User: The target is a nuclear transport factor 2 family protein.

Target sequence: MSTISRLPLWFASAIDALRAGDTDGYMKMYAPDAVHEFPFAPEGGVRRLEGRDMIAAYMRKLPEIIRFGSLSDIRVRETGNEVIIEATGHHHRLADNAPRELNYVWFITLREGLVTHFRDYMNPLQLSEM

Starting minibinder: GDVSSPDDLEEIIRAAREARDYAGQINRTIDEMMRRLRDSGMSAREIRRTLFYLWQLSINVILSLIKIRQVINR

Predicted complex (target, then binder):
Amino acid sequence: MSTISRLPLWFASAIDALRAGDTDGYMKMYAPDAVHEFPFAPEGGVRRLEGRDMIAAYMRKLPEIIRFGSLSDIRVRETGNEVIIEATGHHHRLADNAPRELNYVWFITLREGLVTHFRDYMNPLQLSEM
Amino acid sequence: GDVSSPDDLEEIIRAAREARDYAGQINRTIDEMMRRLRDSGMSAREIRRTLFYLWQLSINVILSLIKIRQVINR
């Protein structure tokens, strides 16, 4: 398994759409019945989004609290139908425009070119400061 | 369609109960925040964390309601 320092094109496109506020563009990578999970979500937080409607509803709300920024320190590994991505997000908190980093590990399962499962591991200590 | 299946009805009630429980948590969180502000005050950081927690709870209410819509649309 070799490590790649660039995002897959389909994911880079989704991230570009997310940064542009284009929720429909971001959603293109998901299968209709896809699941997006946040395994490290805090108590009371969003843990699981089942299907495109829930994922889109969540993603439309993100700009209310954060300006999603650039990704750095990207490491990509692929095995079978799973892609594992480590990255650092350089976001801004909307409340005071403060720069905030968020470290990710993403486990993404694809079937027939579409995401069927997305496990969105976020550093909970950093998330608590958003 | 119509909600005629006992399993569908149970699923809708469960989702509605989830939404009510999250709404209850929102109400209690706001009550606690008002009490703390009145009694001792809160720092900007404490207020931001509370608002972020409230934001998450509000999304969970929305998601619970979407579950109901999904049942009636299948």

Model: All structures and binding effects here come from computation, not from experiment.

User: What does Q25R do to the binder?

Model: It ranks higher and becomes the current lead. Q25, on the binder's first helix, has no steady target contact, whereas arginine forms a salt bridge with the target's E43. Its longer reach and positive charge probably suit this acidic loop residue.

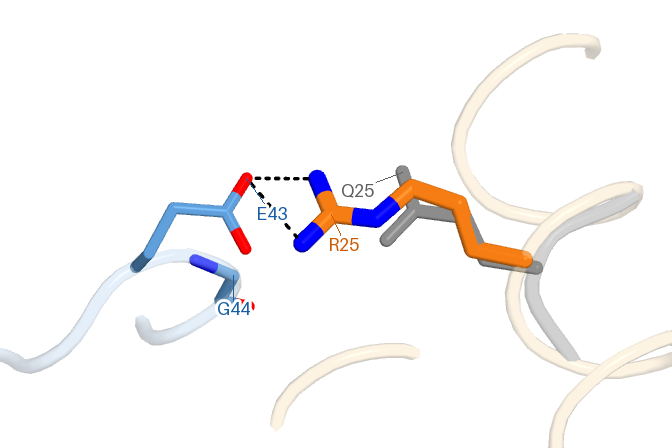
Q25R near target E43 and G44, with the old side chain gray, the new one orange and target residues blue. Here and below, any dashes link polar atoms that lie close in one sampled model; some don't hold up in repeat predictions, and the text doesn't count them.

User: And Q56L, on the second helix?

Model: This replacement ranks lower, so Q56 stays. Both side chains rest against the target's G45. Binder Y53 gains contact with target E43, but binder N60 loses its hydrogen bond to the G45 backbone, suggesting that leucine disturbs the fit along this loop.

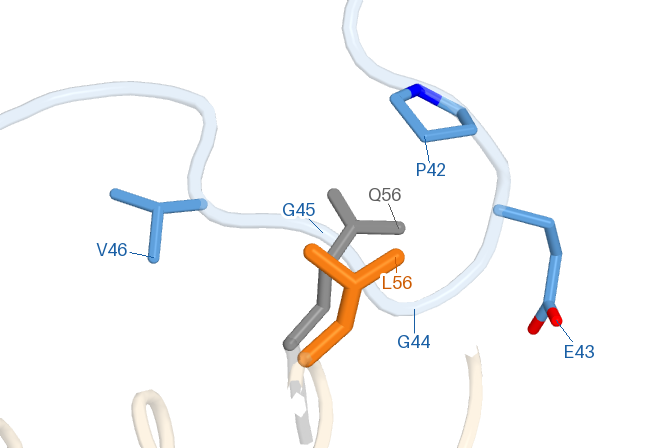
Q56L beside the target loop from P42 to V46.

User: What about D2S with I59A?

Model: The pair is superior by the score, and both are carried forward. Binder position 2, in a loop, has no steady target contact either way. On the second helix, I59 touches target V46 and K61, while alanine keeps only K61; binder R48 also gains contact with target A95. A smaller side chain may let the helix settle better, but this trial isolates neither replacement.

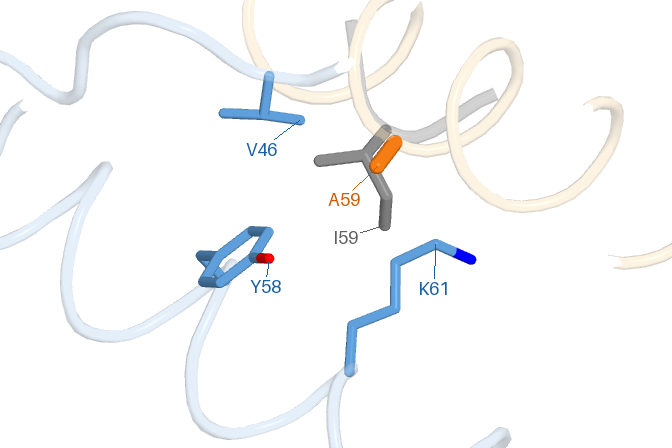
I59A with target V46, Y58 and K61.

User: How do R25W and Q70R fare together?

Model: They rank about level with the current lead and are not kept. Tryptophan trades the salt bridge to target E43 for packing against E43 and G44. Near the end of the second helix, R70 retains glutamine's contact with target M54 and hydrogen bond to the E50 backbone, adding a salt bridge to D53. Elsewhere, binder Q56 gains a hydrogen bond to the backbone of target V46, while binder Y53 loses one to target E43. Gains and losses may cancel.

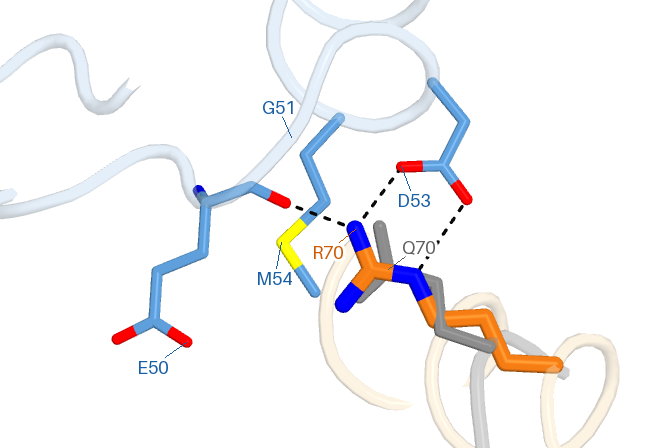
Q70R with target E50, G51, D53 and M54.

User: What happens with W55M and L65M?

Model: The design ranks far lower, and neither replacement stays. In the current lead, W55 on the second helix lies against the target's helical residues Y58, K61, L62 and I65 and hydrogen-bonds to E64, while binder L65 has no consistent target contact. The variant cannot be placed reliably on the target, so its contacts are unknown. Losing the broad tryptophan ring is the likelier cause, though L65M could contribute.

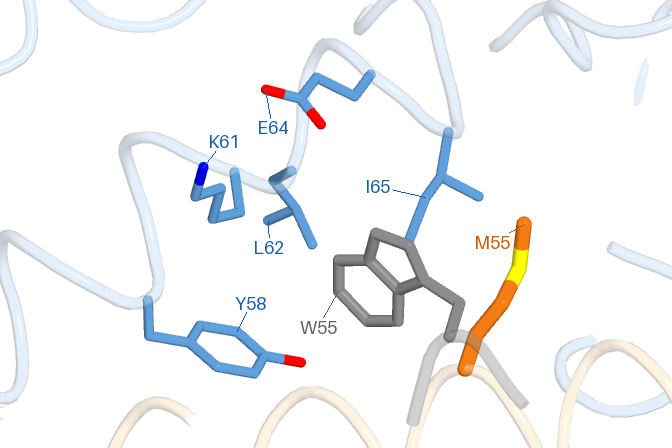
W55M with target Y58, K61, L62, E64 and I65.

User: What about Q70N alone?

Model: It is predicted to be harmless but no help, so Q70 remains. The shorter asparagine loses contact with the target's E50 backbone and M54, only grazing D53. Those glutamine contacts therefore seem dispensable.

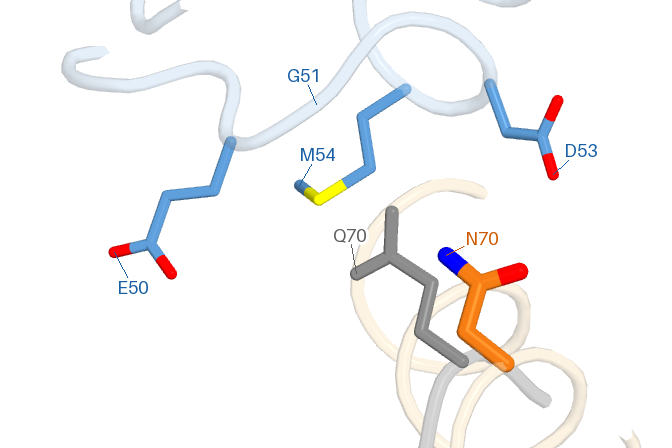
Q70N near target E50, G51, D53 and M54.

User: And R25L combined with Q70L?

Model: This pair is far inferior by the score and is dropped. Leucine side chains can make neither R25's salt bridge to target E43 nor Q70's hydrogen bond to the backbone of target E50, and no dependable bound arrangement is predicted. Each contact is lost without cost in an earlier trial, so the trouble may lie in losing both, or in putting nonpolar groups beside polar parts of the target.

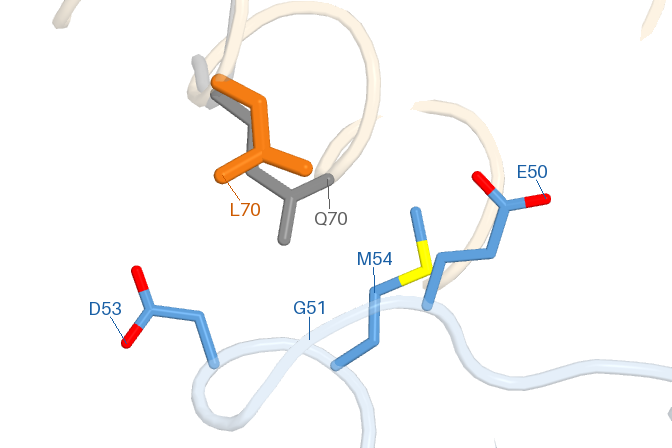
Q70L, laid onto the earlier design's pose, with target E50, G51, D53 and M54.

User: How does L63F do?

Model: It ranks much lower, so L63 stays. This leucine on the second helix nestles against target V46, L49 and M54. Phenylalanine touches these plus A57 and Y58, and binder Y53 picks up target G44. However, binder W55 loses target L62, binder R48 loses target A95, and Y53 loses its hydrogen bond to target E43. The ring is probably too bulky for this hydrophobic patch, gaining local contacts by shifting the rest of the helix.

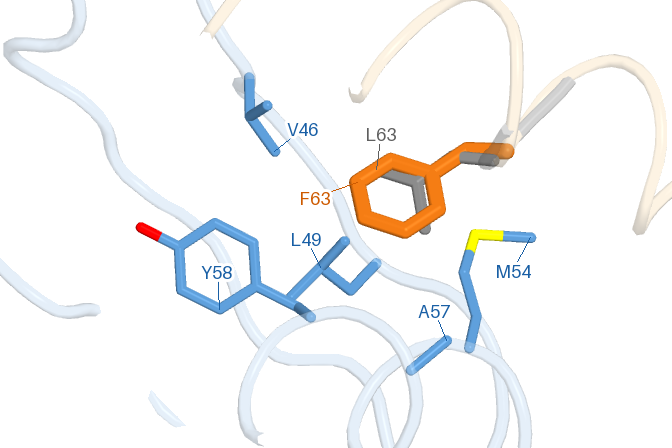
L63F among target V46, L49, M54, A57 and Y58.

User: What does I66L do?

Model: It is predicted to be harmful, and I66 is retained. Isoleucine, a turn further along the same helix, contacts target D53 and M54; leucine reaches only M54, and binder R48 again loses target A95. The two side chains are the same size, so the position of the branch seems to matter.

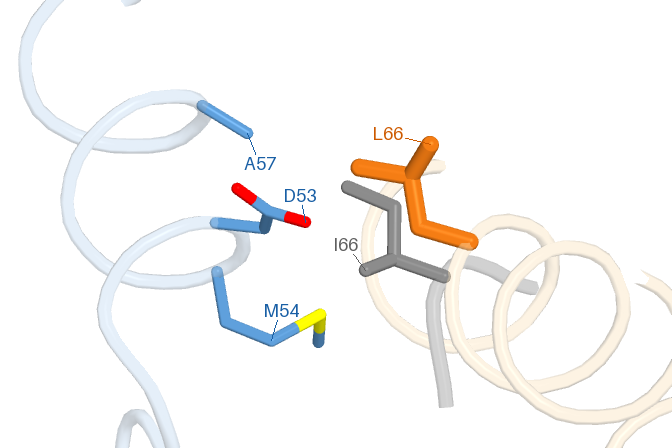
I66L beside target D53, M54 and A57.

User: And R49H?

Model: The ranking is essentially unchanged, and the current lead keeps R49. Early in the second helix, this arginine forms a salt bridge with target E129 and a hydrogen bond to the S128 backbone. Histidine merely brushes S128, which suggests that neither interaction is essential.

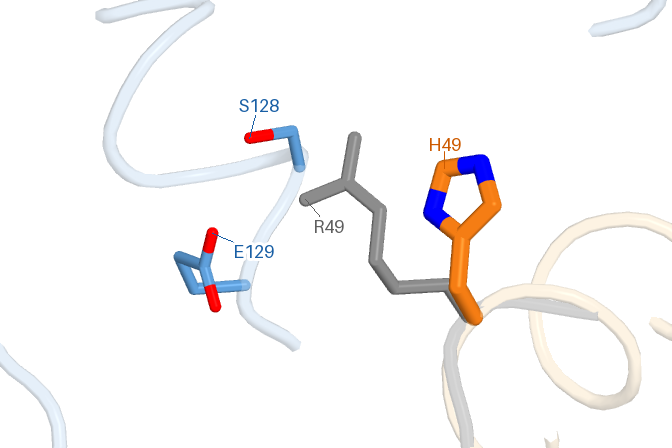
R49H with target S128 and E129.

User: What comes of F52I with K67Y?

Model: Together they rank far lower, and both are discarded. On the binder's second helix, F52 sits against the target's hydrophobic I65, L127 and M130, while K67 leans on target M54. The variant's placement is too uncertain to read contacts from. Isoleucine may cover the patch less well than an aromatic ring, or tyrosine may crowd M54; the trial cannot separate these.

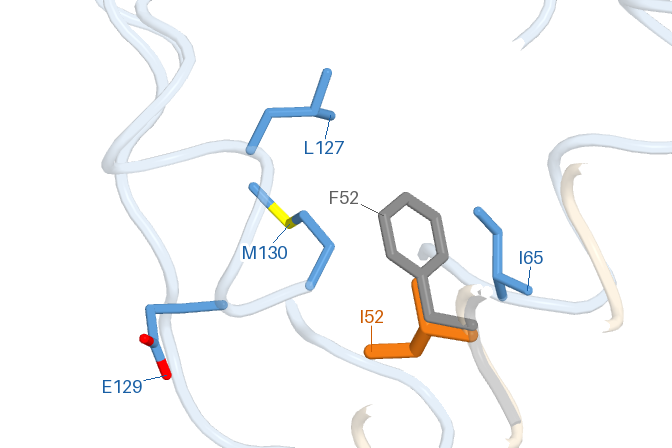
F52I, laid onto the earlier design's pose, with target I65, L127, E129 and M130.

User: How about N60Q?

Model: It is inferior by the score, so N60 stays. From the middle of the second helix, both amides hydrogen-bond to the backbone of target G44 and G45 and touch V46. With glutamine, binder A59 gains target Y58, but binder L57, I66 and Q70 lose their respective contacts with target G44, M54 and E50. Keeping the same bonds with a longer side chain may push the helix out of position.

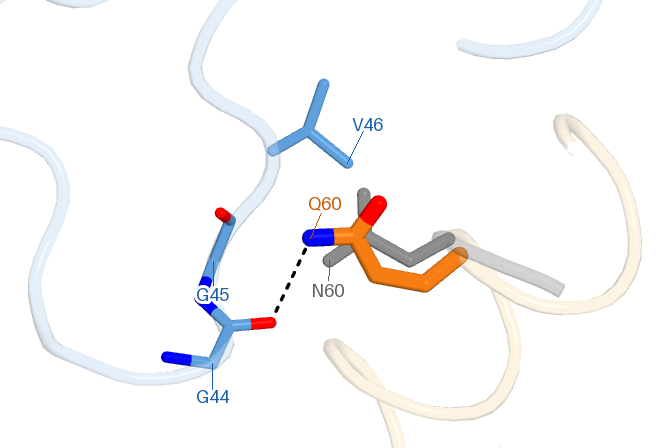
N60Q next to target G44, G45 and V46.

User: What does R49L do?

Model: This replacement is predicted to be very harmful and is not kept. Leucine rests on target S128 without arginine's backbone hydrogen bond or its salt bridge to E129. Binder R48 loses target A95, while binder Q56 gains a hydrogen bond to the backbone of target V46. Since histidine gives up the same arginine bonds harmlessly, their loss alone does not explain the drop. The site may simply prefer a polar side chain.

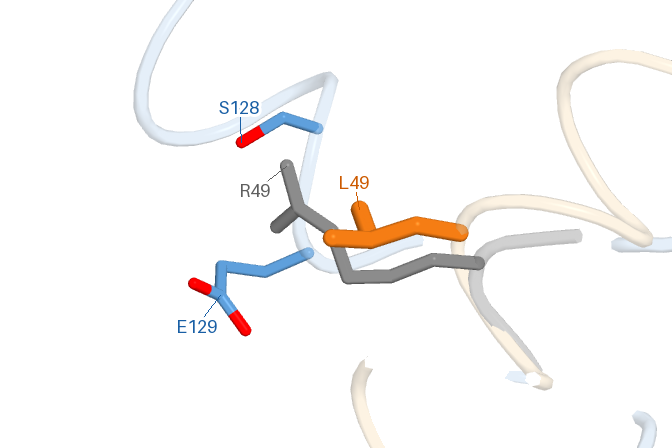
R49L with target S128 and E129.

User: And S2N with Q70I?

Model: The pair ranks much lower, leaving the current lead unchanged. Binder S2 has no regular target contact, whereas Q70 meets target M54 and the E50 backbone; the variant yields no trustworthy model of the complex. Position 70 is the likelier cause, since designs with polar arginine or asparagine there hold level and those with leucine or isoleucine fall sharply. Neither nonpolar replacement is tested alone, however.

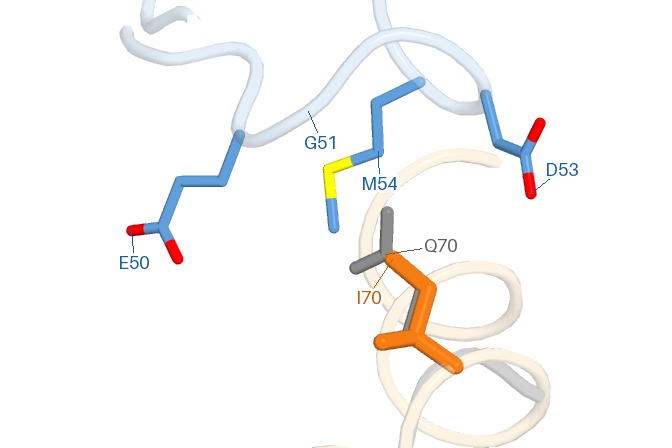
Q70I, laid onto the earlier design's pose, with target E50, G51, D53 and M54.

User: What about W55I?

Model: It is far inferior by the score, so W55 remains. The binder has no reliable predicted position on the target, and here a single replacement is responsible. Isoleucine is hydrophobic, but it cannot supply tryptophan's hydrogen bond to target E64 and is probably too small to span Y58, K61, L62 and I65.

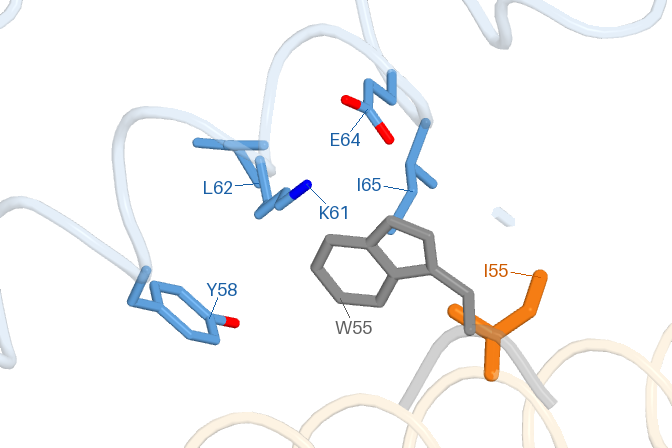
W55I with target Y58, K61, L62, E64 and I65.

User: How does S58E fare?

Model: It ranks higher and joins the current lead. Serine, on the second helix, hydrogen-bonds to target K61; glutamate lies along that lysine and forms a salt bridge with it. Binder W55 also gains a hydrogen bond to the K61 backbone. These gains appear to outweigh the like charge of target E64 nearby.

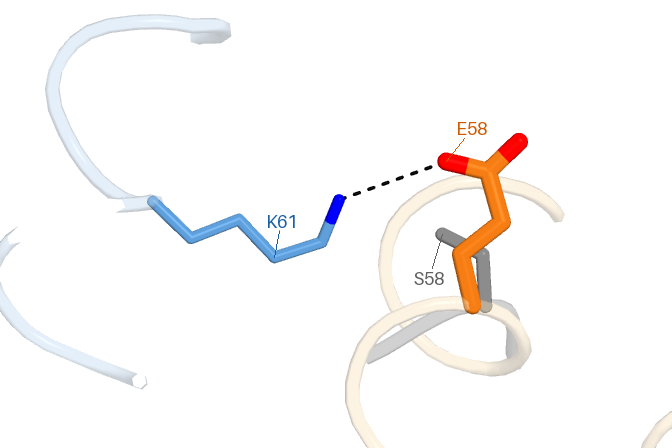
S58E beside target K61.

User: Which design is best overall?

Model: The one carrying D2S, Q25R, S58E and I59A. It ranks far higher than the start, and its interface is predicted with confidence.

Final sequence: GSVSSPDDLEEIIRAAREARDYAGRINRTIDEMMRRLRDSGMSAREIRRTLFYLWQLEANVILSLIKIRQVINR

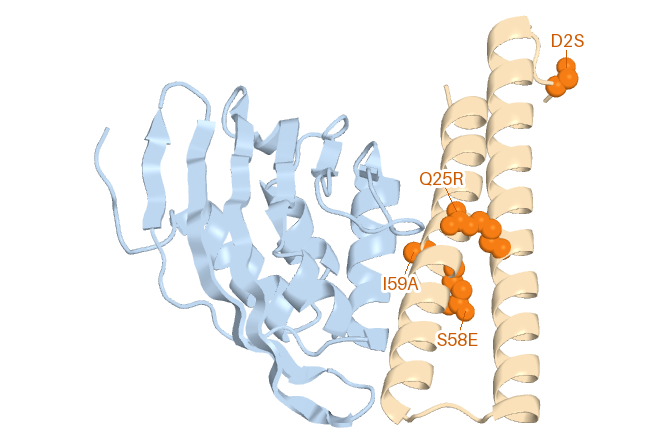
The whole final complex, with the target pale blue, the binder pale orange and side chains that differ from the start as orange spheres.

User: What does this target want from a binder?

Model: The predictions favor a helix with closely fitted hydrophobic side chains: tryptophan at 55 against target Y58, K61, L62 and I65, leucine at 63 against target V46, L49 and M54, and isoleucine at 66 on M54. Binder F52 probably belongs with them, though it is changed only in a pair. Along the target's G44 and G45 loop, they favor glutamine at 56 and the short amide of asparagine at 60.

Around this core they favor complementary charges, with binder R25 facing target E43 and binder E58 facing target K61. Alanine suffices at 59, and positions 49 and 70 seem to need polarity more than any particular bond. They disfavor a smaller aliphatic residue at 55, a bulky ring at 63, a longer amide at 60, leucine at 49, 56 or 66, and probably nonpolar side chains at 70.